Biochemist: The target is a TIGR02450 family Trp-rich protein from Burkholderiales, and the site spans several strands and neighboring loops.

Target sequence: MSATQMSFDAMSSKDKNLLSPKKLLLSKWTAVKPSHKRKHFLVSKVILPELPEAAIEFVELEAVFDQHSQIIPWRELKNTEVWLQGWV

Starting minibinder, 66 residues: MSEDERIAEILRKLMKNPKYRKEVEEFAAVVGMEIKENGATKEGVRRGMNFFKLYLKRLYKQLLAQ

Predicted complex (target, then binder):
């Protein structure tokens, strides 16, 4: 990758996360290594920070199978070794 | 109006919007797949149907808020 490539990338958002953290609500996810029959998930809540100007850090991720819910840092969803976007 | 009639109306409104129709169909398919993979038990079917109805209401809130 060249410095010219990085310069052009600044002109548009090309990351897979065209969604902001606030746009993660009801987004769909698949665990690469399912456990307890929990394979498919959705973001059931985007957790607002206590300080209104603070960045969003956490979401609630809900399993389709049994509605088990967990709070995770939303950036964890970027890790393709753990999470695939969509229900596959 | 009964709860079932309310859910049917919500579903009808969601299915008219191409974005939400796709969401509904995908959700129903995954719920159905997971029910089958876990033996299609009476409890599994009931849980899946209740979760589907809950998700229709969540999608509808999103549709109304735009």
């Amino acid at each position: 990758m060249s410095a010219t490539q990085m310069s052009f990338d600044a002109m548009s958002s090309k990351d897979k996360n065209l969604l902001s953290p606030k746009k993660l609500l009801l987004s769909k996810w698949t665990a690469v290594k399912p456990s307890h029959k929990r394979k498919h998930f959705l973001v059931s809540k985007v957790i607002l920070p206590e300080l209104p100007e603070a960045a969003i850090e956490f979401v609630e991720l809900e399993a389709v199978f049994d509605q088990h819910s967990q709070i995770i840092p939303w950036r964890e969803l970027k890790n393709t070794e753990v999470w695939l976007q969509g229900w596959v | 109006m009964s709860e079932d009639e309310r859910i049917a109306e919500i579903l009808r409104k969601l299915m008219k919007n191409p974005k939400y129709r796709k969401e509904v169909e995908e959700f129903a398919a995954v719920v159905g797949m997971e029910i089958k993979e876990n033996g299609a038990t009476k409890e599994g079917v009931r849980r899946g149907m209740n979760f589907f109805k809950l998700y229709l209401k969540r999608l509808y809130k999103q549709l109304l808020a735009q």

How do they meet?

Structural biologist: Every complex here is modeled, so structures and binding outcomes are predictions rather than measurements. Binder helix 2 pairs Glu23 and Glu26 with target Lys28, rests Phe27 and Val30 against target Trp87, and brings Glu34 and Asn38 to target Phe65. On helix 3, Arg47 reaches the backbone of target Phe65, while Phe51, Tyr55 and Arg58 cover a target patch including Leu26, Leu42 and Glu62.

Biochemist: What does p.Arg47Tyr + p.Leu59Tyr do to the binder?

Structural biologist: It ranks worse than the start. Arg47 hydrogen-bonds to the backbone of target Phe65, and Leu59 only grazes target Leu26. The variant cannot be placed reliably, so its contacts are unknown, but tyrosine may be unable to reproduce arginine's flexible reach.

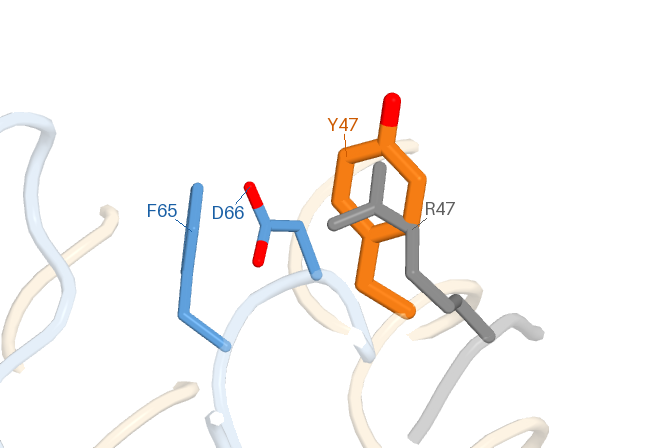
Close-up of p.Arg47Tyr, with the old side chain gray, the new one orange, and target Phe65 and Asp66 blue. In every panel, a dashed line is a polar contact in that particular model; some don't hold up in repeat predictions, and the text doesn't count them.

Biochemist: And p.Glu26Leu + p.Leu59Val?

Structural biologist: Predicted affinity is lower than the start's. Glu26 lies against target Lys28 and Trp87, forming a salt bridge with the lysine. Leucine cannot supply that charge, a plausible cost, although no dependable arrangement emerges and Val59 may contribute.

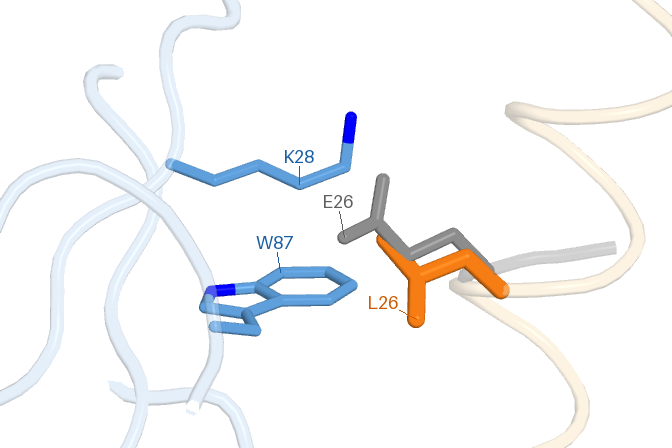
The p.Glu26Leu substitution beside target Lys28 and Trp87.

Biochemist: What about p.Phe51Leu + p.Tyr55Ile?

Structural biologist: That design comes out behind the start in the prediction. Phe51 contacts target Leu42, Glu62, Val64 and Gln67, while Tyr55 covers target Leu26 and Leu42. The new geometry is uncertain, but smaller aliphatic side chains probably cover this surface less fully than the rings.

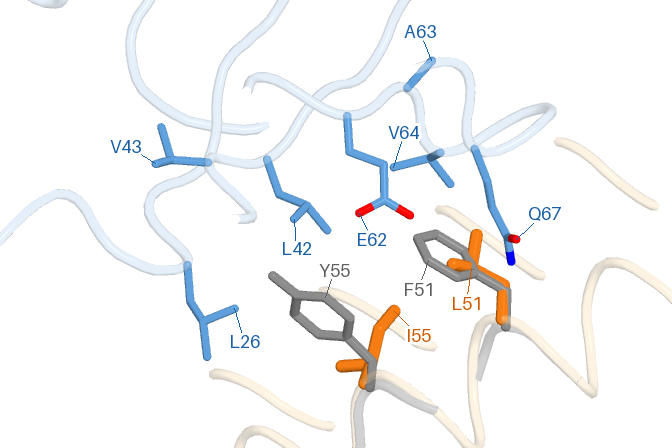
The p.Phe51Leu + p.Tyr55Ile variant overlaid on the earlier pose, near target Leu26, Leu42, Glu62 and Val64.

Biochemist: How does p.Arg47Glu fare alone?

Structural biologist: It ranks worse, so the start remains the current lead. Glutamate reverses the charge and cannot donate a hydrogen bond to the backbone of target Phe65 as arginine can. Either could matter, since the model leaves its placement unresolved.

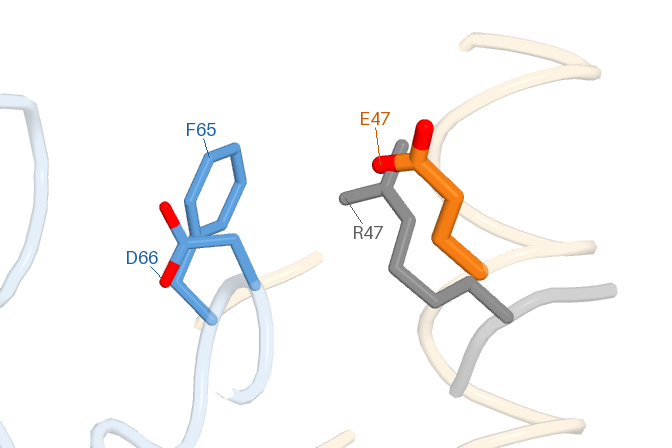
The p.Arg47Glu substitution with target Phe65 and Asp66.

Biochemist: What happens with p.Phe51Tyr + p.Arg58Lys?

Structural biologist: Predicted affinity is higher, and both substitutions carry forward in the current lead. Tyr51 keeps the ring against target Glu62, Val64 and Gln67, loses target Leu42, and adds a hydrogen bond to that glutamate. Lys58 stays against target Leu26 but lacks arginine's salt bridge to target Glu62. Elsewhere, binder Glu23 gains a backbone hydrogen bond with target Lys28, and binder Gln62 settles against target Leu26. The new hydroxyl may suit this partly polar patch, though neither substitution can take sole credit.

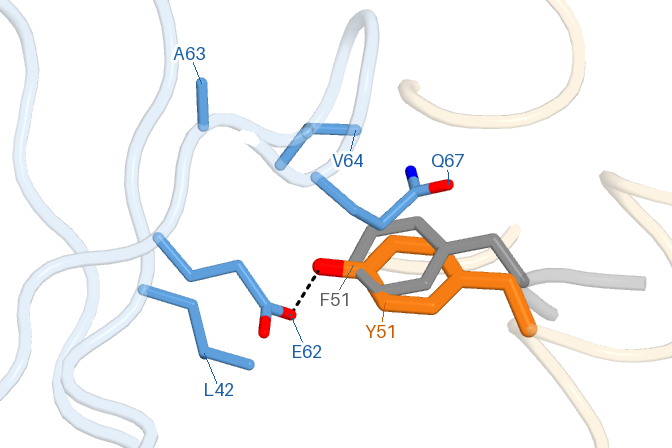
The p.Phe51Tyr substitution among target Leu42, Glu62, Val64 and Gln67.

Biochemist: From there, what does p.Glu23Leu + p.Tyr51Phe give?

Structural biologist: A design that ranks far worse than the current lead. It removes both the charge pairing with target Lys28 and the hydroxyl bonding to target Glu62. Those losses could explain the drop, but there is no trustworthy complex to inspect.

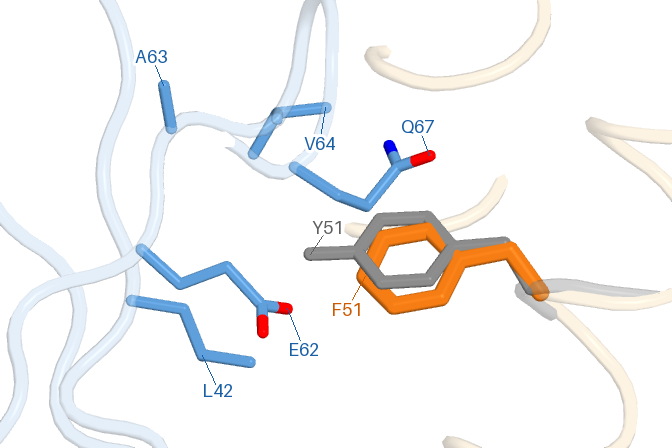
The p.Tyr51Phe substitution superimposed on the earlier pose, with target Glu62, Val64 and Gln67.

Biochemist: And p.Asn38Met + p.Tyr51Leu?

Structural biologist: It comes out far behind in the prediction. In the current lead, Asn38 touches target Phe65 and Tyr51 bonds to target Glu62. Neither replacement can be located with confidence; leucine's lack of both ring and hydroxyl is one likely handicap.

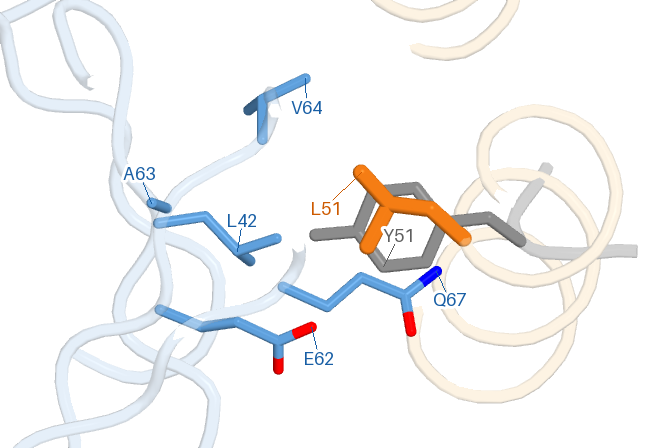
The p.Tyr51Leu substitution near target Leu42, Glu62 and Val64.

Biochemist: How about p.Tyr51Phe + p.Gln62Ala?

Structural biologist: Predicted affinity is much lower. Binder Gln62 hydrogen-bonds to the backbone of target Leu25 and leans on target Leu26. Alanine's side chain cannot make that bond, nor can phenylalanine's bond to target Glu62. Helix 3 may thus lose polar anchors, though its position is uncertain.

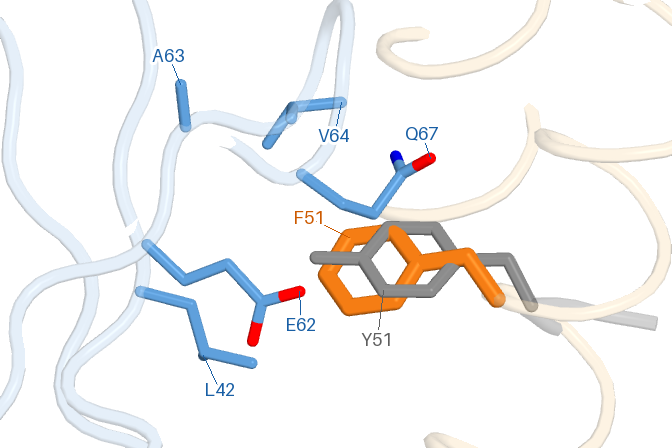
The p.Tyr51Phe substitution alongside target Leu42, Glu62 and Gln67.

Biochemist: What does p.Gly44Val do?

Structural biologist: It ranks about the same and is not carried forward. Neither residue at this helix 3 position contacts the target consistently, which may explain the tolerance. Elsewhere, binder Asn38 gains contact with target Lys37, while binder Glu23 loses its backbone bond with target Lys28 and binder Leu59 leaves target Leu26.

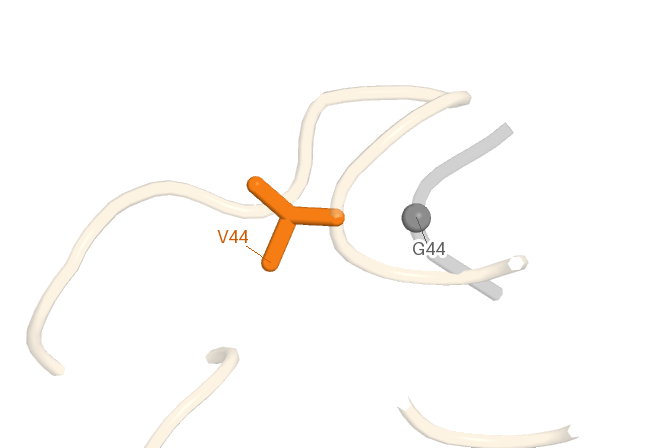
The p.Gly44Val substitution, with no target residue near enough to draw.

Biochemist: And p.Asn38Arg + p.Tyr55Phe?

Structural biologist: That pair ranks far worse. Asn38 sits against target Phe65, and Tyr55 against target Leu26 and Leu42; the variant has no reliable placement. Arginine might be repelled by nearby target Lys37, but the contacts do not show why the hydroxyl of Tyr55 would matter.

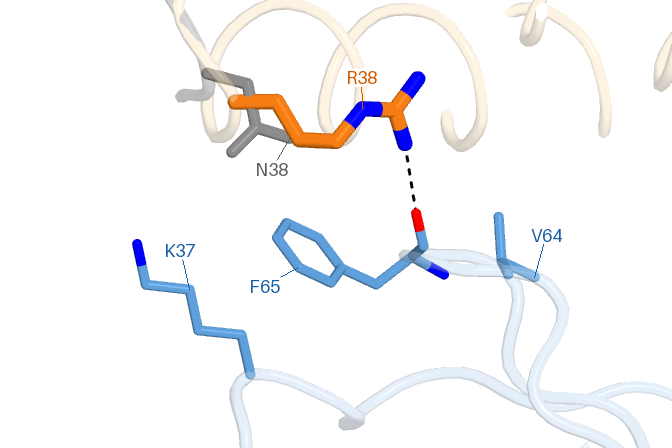
The p.Asn38Arg substitution beside target Lys37, Val64 and Phe65.

Biochemist: What about p.Glu23Thr + p.Gln62Asp?

Structural biologist: The prediction puts it far behind the current lead. Threonine cannot replace the salt bridge to target Lys28. Aspartate is shorter than glutamine and lacks its amide donor, so it may miss the backbone of target Leu25. Without a settled complex, these explanations remain inferences.

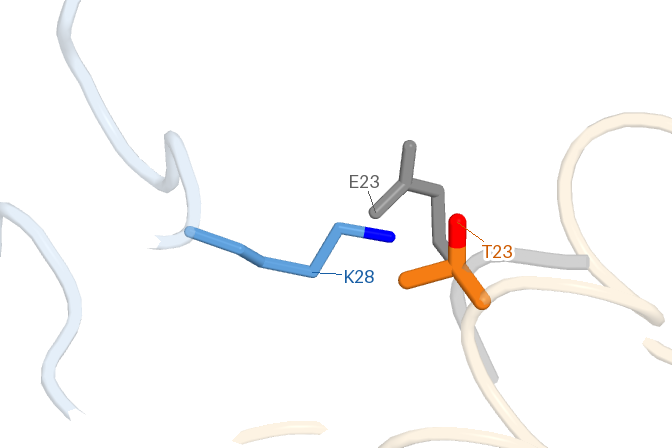
The p.Glu23Thr substitution next to target Lys28.

Biochemist: How does p.Glu23Pro + p.Glu26Leu compare?

Structural biologist: Its predicted affinity is far lower. Both glutamates that pair with target Lys28 are gone, and proline may also distort helix 2. The modeled arrangement is too uncertain to separate lost charge from altered shape.

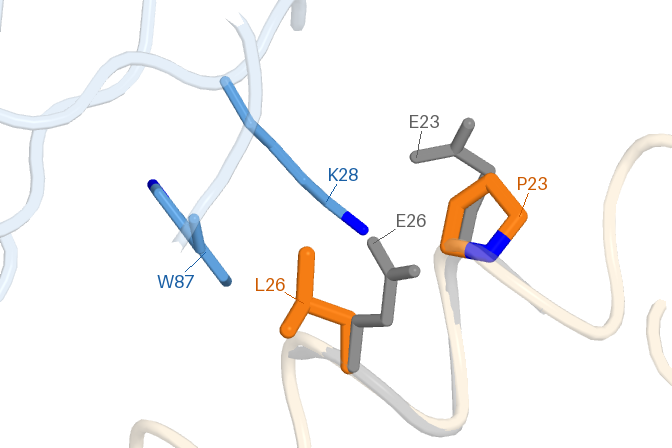
The p.Glu23Pro + p.Glu26Leu variant overlaid on the earlier pose, with target Lys28 and Trp87.

Biochemist: What does p.Glu34Tyr give?

Structural biologist: It ranks far better and becomes the current lead. In the preceding lead, Glu34 only rests against target Phe65. Tyr34 lies against target Val64 and Phe65 and hydrogen-bonds to target His40, while binder Asn38 loses its packing with that phenylalanine. This single substitution earns the credit, probably because the ring suits the hydrophobic loop while the hydroxyl reaches a polar partner.

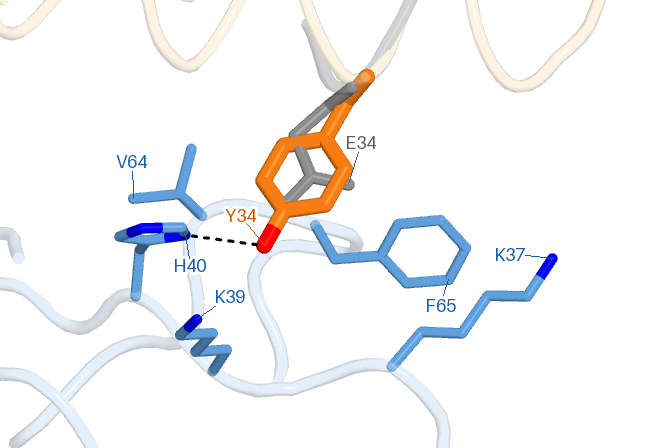
The p.Glu34Tyr substitution among target His40, Val64 and Phe65.

Biochemist: On that background, what about p.Val30Tyr + p.Tyr51Leu?

Structural biologist: It falls far behind in the prediction. Val30 nestles among target His40, Val64 and Trp87, where tyrosine may be too bulky, and Leu51 cannot offer a hydroxyl to target Glu62. The variant's own contacts cannot be assigned reliably.

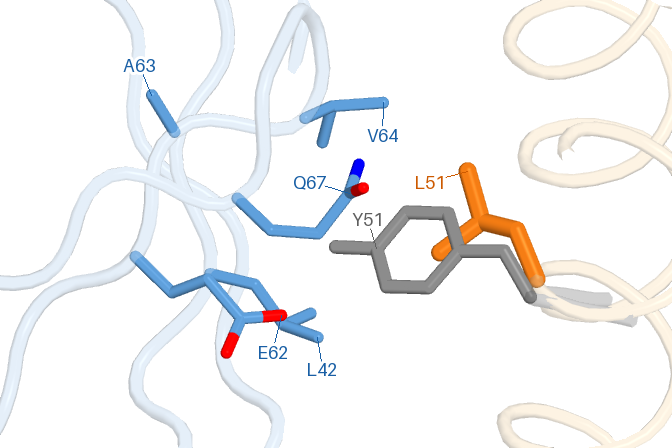
The p.Tyr51Leu substitution superimposed on the earlier pose, near target Glu62, Val64 and Gln67.

Biochemist: And p.Phe27Trp + p.Leu59Phe?

Structural biologist: Predicted affinity is much lower. Trp27 keeps the contact with target Trp87 and adds target Leu42, but Phe59 only brushes target Leu26, where Leu59 packs in the current lead. Binder Tyr55 loses target Leu42, and binder Lys58 loses target Leu26. Binder Glu23 and Tyr34 gain contacts with target Lys28 and His40, respectively, so the larger rings may favor helix 2 at the expense of helix 3.

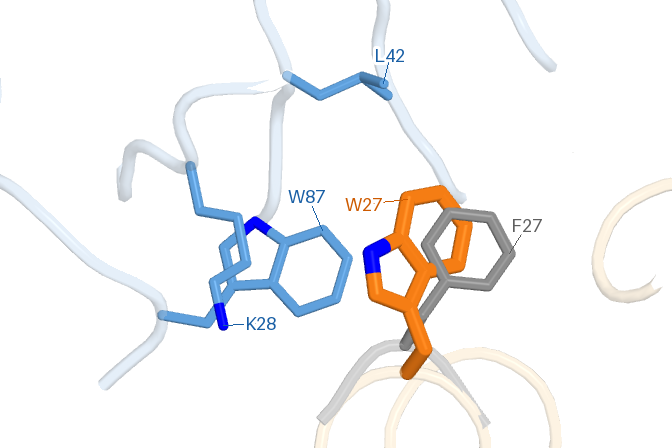
The p.Phe27Trp substitution with target Lys28, Leu42 and Trp87.

Biochemist: How does p.Glu23Gln + p.Asn38Tyr fare?

Structural biologist: It ranks worse. Gln23 retains the backbone hydrogen bond with target Lys28 but loses the salt bridge. Tyr38 rests on target Phe65, which Asn38 only skims, and binder Tyr55 loses target Leu42. The added packing apparently fails to offset the losses.

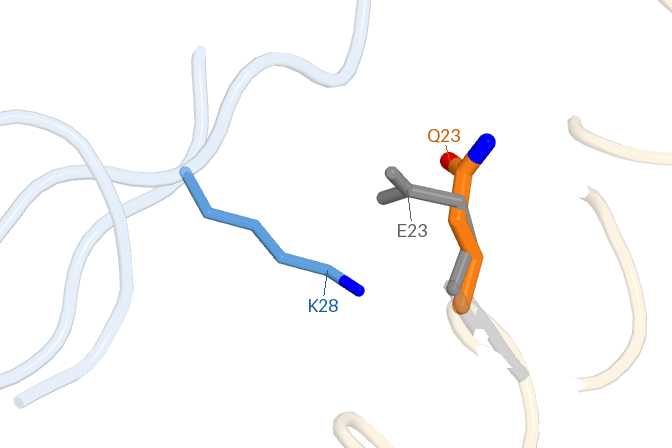
The p.Glu23Gln substitution beside target Lys28.

Biochemist: What happens with p.Tyr34Trp?

Structural biologist: It comes out far behind the current lead in the prediction. Trp34 still covers target Val64 and Phe65 and adds target Lys37, while binder Asn38 regains target Phe65. However, the hydrogen bond to target His40 disappears, suggesting that tyrosine's fit and hydroxyl matter more than extra ring surface.

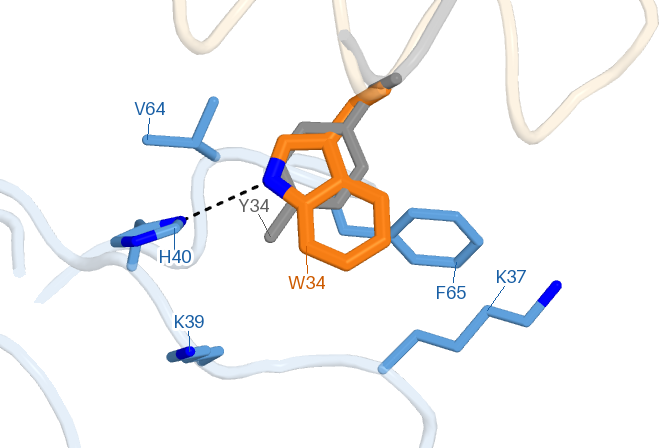
The p.Tyr34Trp substitution among target Lys37, His40, Val64 and Phe65.

Biochemist: Which design is best overall?

Structural biologist: The one carrying p.Glu34Tyr + p.Phe51Tyr + p.Arg58Lys. It ranks far better than the start, and its interface is predicted with confidence.

Its sequence is: MSEDERIAEILRKLMKNPKYRKEVEEFAAVVGMYIKENGATKEGVRRGMNYFKLYLKKLYKQLLAQ

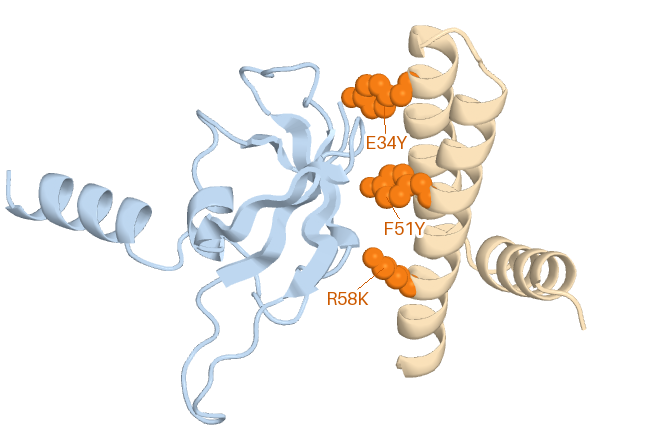
The whole final complex, with the target pale blue, the binder pale orange, and side chains that differ from the start as orange spheres.

Biochemist: So what does this target want from a binder?

Structural biologist: The predictions favor tyrosines at binder positions 34 and 51, combining ring packing with hydrogen bonds to target His40 and Glu62, respectively. The evidence is cleanest at 34, because 51 never changes alone. They also favor glutamates at 23 and 26 facing target Lys28, with Phe27 and a compact Val30 against target Trp87. On helix 3, Tyr55, Lys58, Leu59 and Gln62 gather around target Leu26, with the glutamine also bonding to the backbone of target Leu25.

Single substitutions argue against glutamate or tryptophan at binder position 34 and glutamate at 47, whereas 44 tolerates valine. Paired substitutions suggest, less directly, avoiding loss of the acidic pair or Gln62, aliphatic replacements at 51 and 55, and bulkier side chains at 27, 30, 38 and 59.